Q: What is the target?

A: It is a thioredoxin-like fold domain-containing protein from a marine sediment metagenome, and the binder is a nanobody.

Q: The target sequence is: MAIQEKFDECYSIEDNQKALACLKEMVKHSSGSCRPKLVLLTQKNCVPCSEEKTLRKPDIASGVIQEVNIDSSEGLEIIAKNGIDNVPALLFLDCNNNLINPSV

The starting nanobody is: EVQLVESGGGLVQTGDSLRLSCAASGSVLSDNLVAWFRQAPGKQRELVARVDVDNDILYADFAKVRFTISRDTAKQTVYLQMSSLRPEDTAVYYCAVFYGLRIYWGQGTQVTVSS

Computed backbone of the complex, before any changes:
Amino acid sequence: MAIQEKFDECYSIEDNQKALACLKEMVKHSSGSCRPKLVLLTQKNCVPCSEEKTLRKPDIASGVIQEVNIDSSEGLEIIAKNGIDNVPALLFLDCNNNLINPSV
Amino acid sequence: EVQLVESGGGLVQTGDSLRLSCAASGSVLSDNLVAWFRQAPGKQRELVARVDVDNDILYADFAKVRFTISRDTAKQTVYLQMSSLRPEDTAVYYCAVFYGLRIYWGQGTQVTVSS
């Protein structure tokens, strides 16, 4: 199943926790040179960012969610490409750091 | 409300220099990450340079030699000094400031470099 089709299936799940679990399974079971990823964008000295990191600690430790600081080269690339305007943000990205959005 | 206004763009020739300015409506440019980005026609927006809260500077590879970012906290203005301009530098240039939990963007200034 193509990445976009599977993402749309996960996105259609009404329960937010189940929808996120669906996305995590996509990341865990992806293969090949260009794999989707879950990224948590954070900044320094940010209380809501620290709360989100605590909530996601097992997923960050396992590598299912990658923490990316907004002032790093990768963070700035993600912000520029996708027009991100707030943090913390949990994003589902392709391997080129483009945001994967639901189909119409 | 934070507002950013870029200025200093225009039409120049290959090899010219140009200084862009980004003026802020509030005292937001002293202790916050500020950055310049650019978007060429048909391309994704990309980082040019940023100065972080500790005044550490990061440049994109294409900018490392030819461009200089600086800020003037007294004037609440960030500058991008561009030298040795090339046609591939043609783009809309945007400044951004990371203030609170938000990223504020200017409306952009056009730079066009003719051969």

Where is the site?

A: It spans the target's Gln43 to Pro48, Ile70 to Val87, and Asn98, mixing loops with helical surface. Numbering is sequential along each chain, rather than by an antibody scheme. All structures and outcomes here are predictions, with no measured affinities behind them.

Q: What do the binder substitutions Phe98 to Tyr and Ile103 to Leu do? In CDR3, Phe98 rests against the target's Ile70, Leu76 and Ile79, while Ile103 contacts Ile79 and Asp85.

A: The mutant ranks far lower than the template, meaning the best design so far, and has no reliable placement. An added hydroxyl or shifted branch may fit this greasy patch poorly, but their effects cannot be separated.

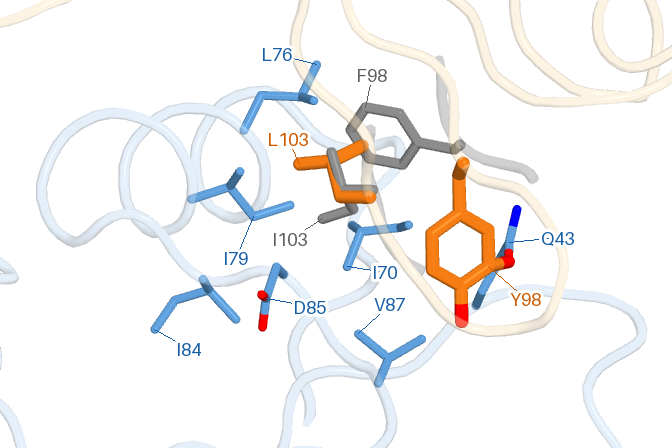
Phe98 to Tyr and Ile103 to Leu near target Ile70, Ile79 and Asp85, with old side chains gray, new ones orange and target residues blue. Here and below, any dashes link polar atoms that lie close in one sampled model; a bond that most other predictions lack is treated as absent in the text.

Q: What about Arg50 to Phe with Asp54 to Asn, in CDR2? Arg50 hydrogen-bonds to the target's Asp71 backbone and touches Leu76; Asp54 grazes target Lys44.

A: Predicted affinity is essentially unchanged, so the template stays. Phe50 lies against Asp71 and Leu76, and Asn54 has no lasting contact. New hydrogen bonds from binder Arg102 and Trp105 may offset the one lost.

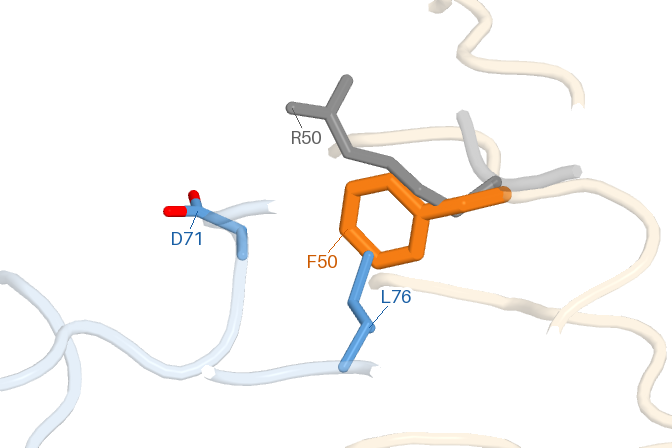
Arg50 to Phe beside target Asp71 and Leu76.

Q: And Ile103 to His alone? Besides touching target Ile79, Ile103 pairs its backbone with Asp85.

A: This ranks far worse, with no dependable binding arrangement. A polar ring probably cannot reproduce isoleucine's fit beside Ile79.

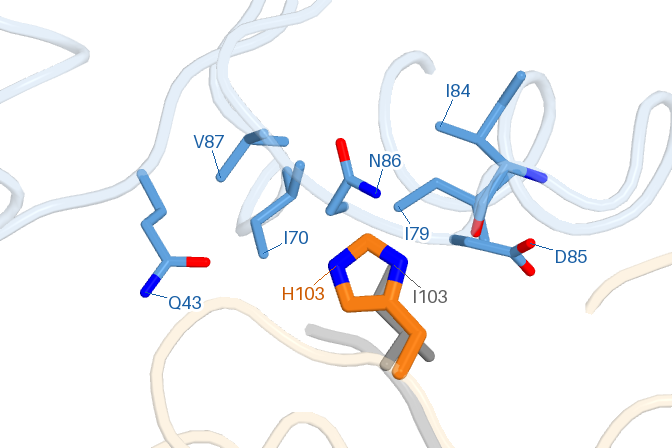
Ile103 to His near target Ile79, Ile84 and Asp85.

Q: How do Leu58 to Phe and Leu101 to Ile fare? Leu58 touches target Ser73; Leu101 meets Pro48 and forms a backbone hydrogen bond with Val87.

A: Predicted affinity decreases sharply, and the docking becomes uncertain. Both positions remain hydrophobic, so shape may be the difficulty at either one.

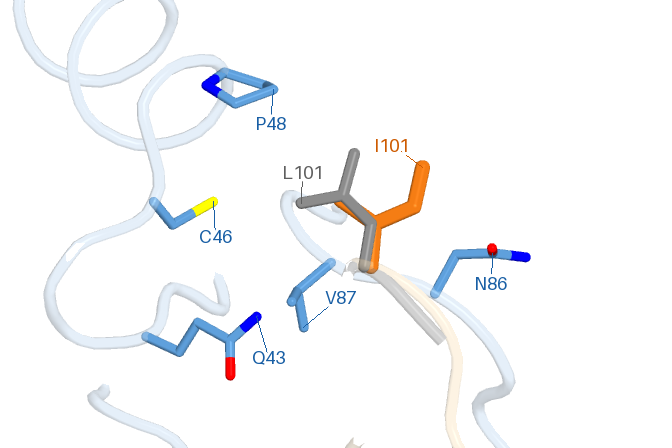
Leu101 to Ile near target Pro48 and Val87.

Q: What happens with Arg50 to Tyr, replacing the side chain that reaches target Asp71 and Leu76?

A: It ranks far lower and finds no convincing position. Since the Phe50 mutant holds level, the hydroxyl may be hard to accommodate, although that mutant also carries Asn54.

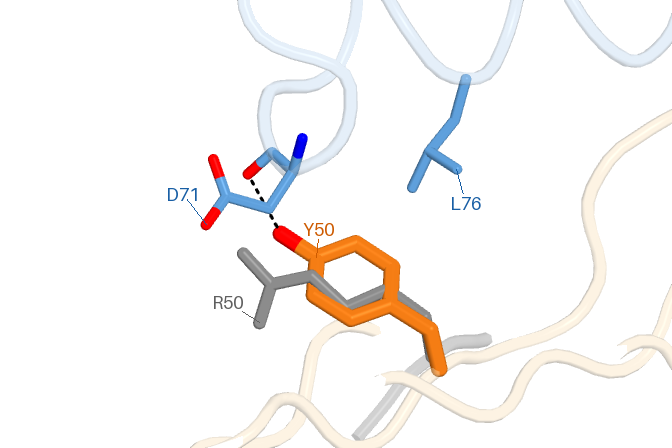
Arg50 to Tyr beside target Asp71 and Leu76.

Q: Consider Leu58 to Asn with Phe98 to Thr. The old residues touch target Ser73 and the Ile70, Leu76 and Ile79 patch, respectively.

A: The pair ranks much worse, without a trustworthy complex. Threonine may be too short and polar for that patch, though Asn58 could also contribute.

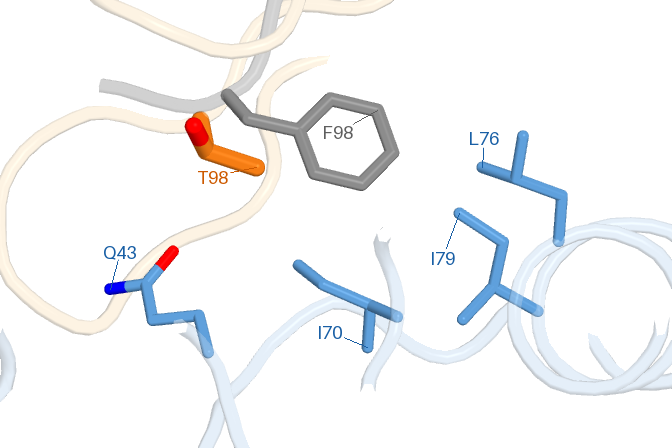
Phe98 to Thr near target Ile70, Leu76 and Ile79.

Q: What of Val53 to Gln with Phe98 to Met? Val53 has no consistent target contact, and Phe98 covers that same patch.

A: This mutant ranks higher and becomes the template. Met98 contacts the target's Gln43, Ile70 and Val87, while Gln53 brushes Gln43, Lys44 and Asn45. Flexible methionine may settle in better than a rigid ring, but neither substitution can claim the gain alone.

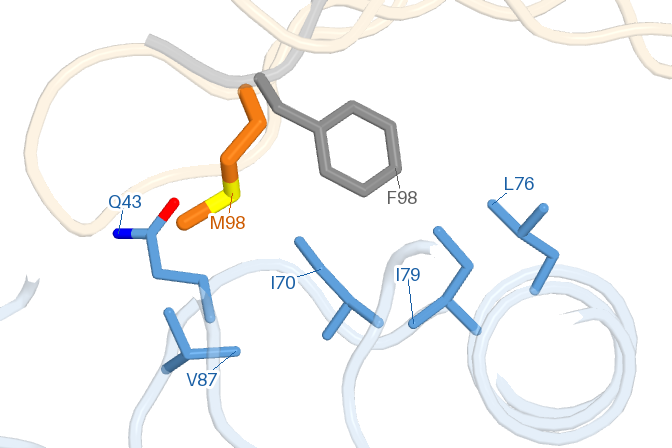
Phe98 to Met among target Gln43, Ile70 and Val87.

Q: Now take Leu58 to Tyr with Leu101 to Ile, where the leucines touch target Ser73 and Pro48.

A: Predicted affinity decreases steeply, and the nanobody's placement is unresolved. Isoleucine's branch next to the backbone might disturb the pairing with Val87. However, both Ile101 mutants also put a ring at 58, so the cause remains open.

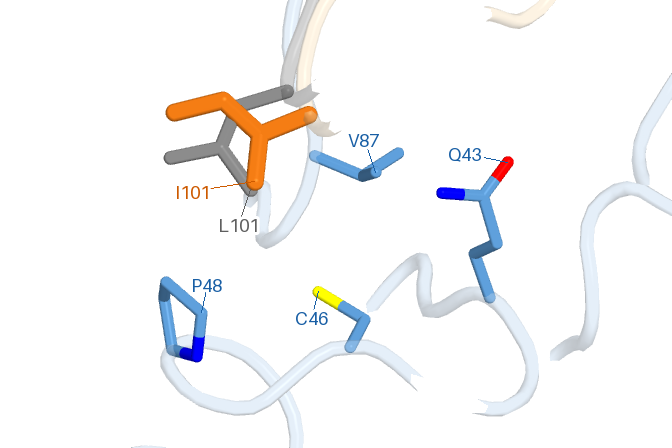
Leu101 to Ile near target Cys46, Pro48 and Val87.

Q: What does Leu33 to Gln do in CDR1? Leu33 sits against target Ile70 and Asp71.

A: Predicted affinity increases greatly, and Gln33 is carried forward. It hydrogen-bonds to Asp71 and the Ile70 backbone, and binder Arg45 gains a bond to the target's Ala80 backbone. The amide likely satisfies polar groups that leucine can only cover.

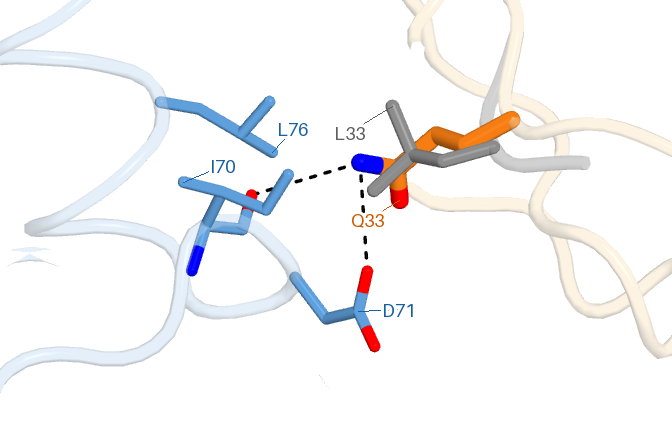
Leu33 to Gln beside target Ile70 and Asp71.

Q: And Arg102 to Trp with Ile103 to Thr? Arg102 hydrogen-bonds to the target's Asp85 backbone, and Ile103 now touches Ile79, Ile84 and Asp85.

A: The mutant ranks far below the template, with no credible docking. Threonine offers less nonpolar surface and tryptophan may not reproduce arginine's bond; either could matter.

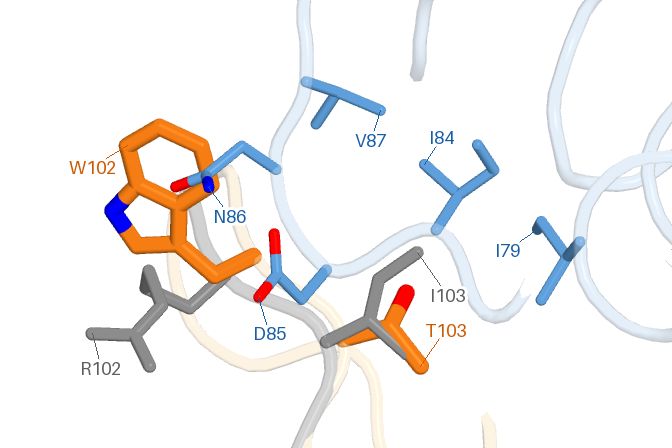
Arg102 to Trp and Ile103 to Thr, laid onto the earlier design's pose near target Ile79, Ile84 and Asp85.

Q: How about Met98 to Leu? In this template, Met98 touches target Ile70.

A: It ranks far worse. Leu98 still touches Ile70 and adds Gln43, but binder Arg45 loses its bond to Ala80, and Trp105 leaves target Gly83. The branched side chain may shift how the nanobody sits, so hydrophobicity alone seems insufficient.

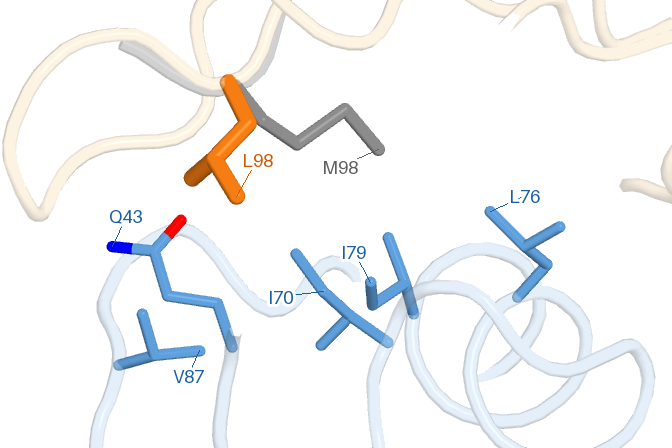
Met98 to Leu near target Gln43 and Ile70.

Q: What follows from Gln33 to Leu with Ile103 to Phe? Gln33 bonds to target Ile70 and Asp71; Ile103 lies against Ile79, Ile84 and Asp85.

A: A large decrease in predicted affinity follows. Leu33 cannot make those hydrogen bonds, and Phe103 keeps the Asp85 pairing but loses Ile84. Undoing Gln33 could explain much of this, leaving phenylalanine's share unclear.

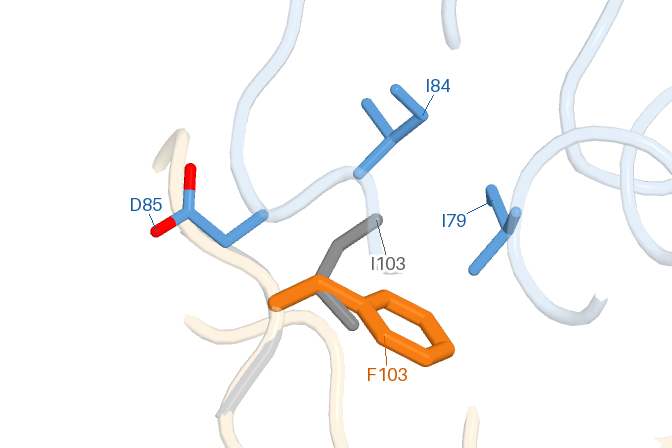
Ile103 to Phe beside target Ile79, Ile84 and Asp85.

Q: What about Asp54 to Glu with Ile103 to Arg? Asp54 lightly touches target Lys44, and Ile103 adjoins Ile79, Ile84 and Asp85.

A: This ranks much lower, and no clear binding geometry emerges. A charge among the target's isoleucines is plausibly costly despite nearby Asp85, though Glu54 may play a part.

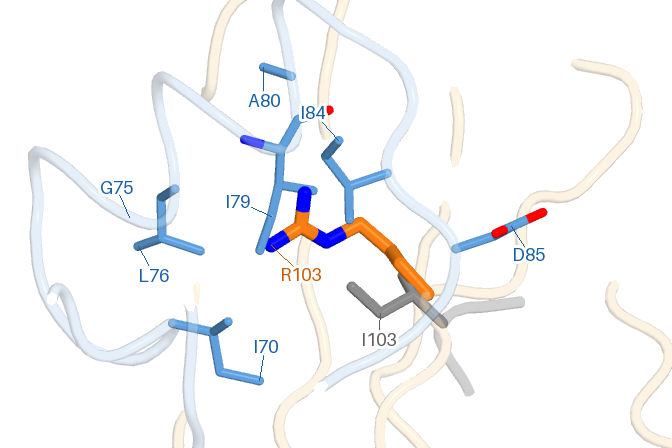
Ile103 to Arg, laid onto the earlier design's pose near target Ile79, Ile84 and Asp85.

Q: Suppose Gln33 to Leu accompanies Leu101 to His. Gln33 bonds to target Ile70 and Asp71, while Leu101 meets Pro48 and Val87.

A: The combination ranks far worse. His101 keeps those partners and adds Cys46, but the hydrogen bonds from position 33 disappear, as does binder Gly100's bond to target Gln43. Losing glutamine is a likely cause, so histidine's own effect is uncertain.

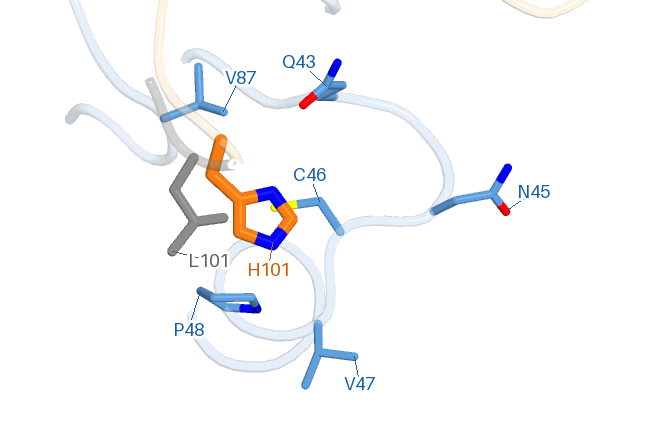
Leu101 to His near target Cys46, Pro48 and Val87.

Q: And Leu101 to Gln with Arg102 to Tyr? Leu101 contacts target Pro48 and Val87, and Arg102 bonds to the Asp85 backbone.

A: It ranks about level, leaving the template in place. Gln101 gives up Pro48 but retains the backbone pairing and adds a side-chain bond to Val87's backbone. Tyr102 trades the Asp85 bond for contact with Asn86, so gains and losses may cancel.

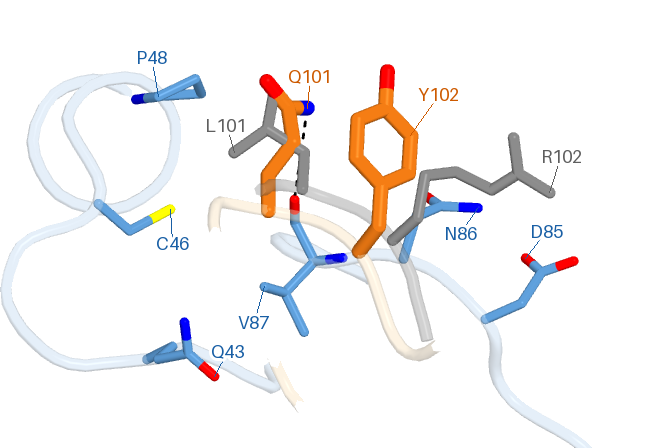
Leu101 to Gln and Arg102 to Tyr near target Pro48, Asn86 and Val87.

Q: What do Arg50 to Asn and Asp52 to Ser do? Arg50 reaches target Asp71 and Leu76, while Asp52 has no persistent contact.

A: The mutant ranks better and becomes the template. Asn50 keeps Leu76, and Ser52 skims Asp71. Binder Gln53 gains a hydrogen bond to target Asn45 and Ile103 reaches Val87, although Gln33 loses its bond to Asp71. Smaller, neutral residues may ease crowding and remove a negative charge near Asp71, but neither is isolated.

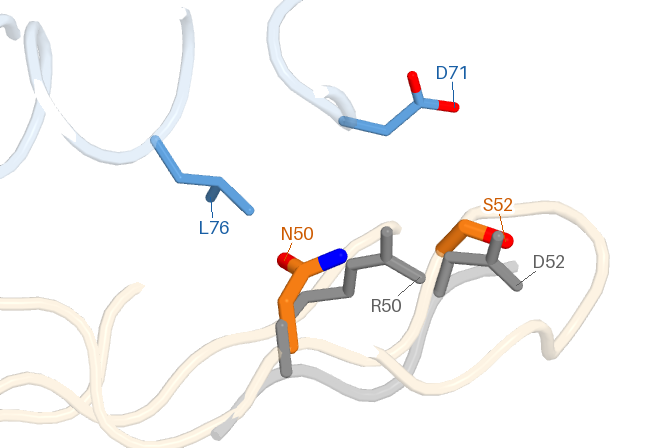
Arg50 to Asn and Asp52 to Ser near target Asp71 and Leu76.

Q: Which design ranks highest overall?

A: That last mutant, which carries Gln33, Asn50, Ser52, Gln53 and Met98. It ranks far higher than the start, and its interface is predicted with confidence.

Its sequence is: EVQLVESGGGLVQTGDSLRLSCAASGSVLSDNQVAWFRQAPGKQRELVANVSQDNDILYADFAKVRFTISRDTAKQTVYLQMSSLRPEDTAVYYCAVMYGLRIYWGQGTQVTVSS

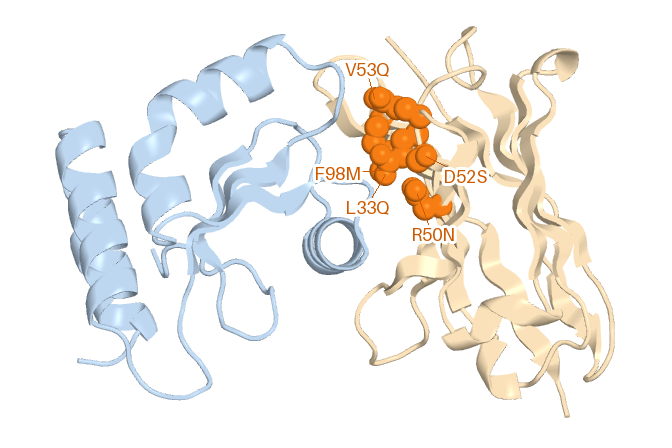
The whole final complex, with the target pale blue, the binder pale orange and side chains that differ from the start as orange spheres.

Q: What does this target want from a binder?

A: The predictions most clearly favor glutamine at binder position 33, bonding to the target's Ile70 backbone, and methionine over leucine at 98. They favor keeping Ile103 against target Ile79, Ile84 and Val87, with binder positions 101 and 103 pairing their backbones with Val87 and Asp85.

In CDR2, they favor neutral Asn50 and Ser52 together, with Gln53 reaching target Asn45 and Asp54 forming a salt bridge with Lys44. The unvaried framework residues Phe37, Arg45, Leu47 and Trp105 cover the target's helix around Leu76, Ile79 and Ala80. Gln101 with Tyr102 is tolerated.

The predictions argue against Leu33, Tyr50, Leu98 and His103. Other replacements at 103, Tyr or Thr at 98, Ile101 and changes at 58 also look risky, though they appear only alongside other substitutions.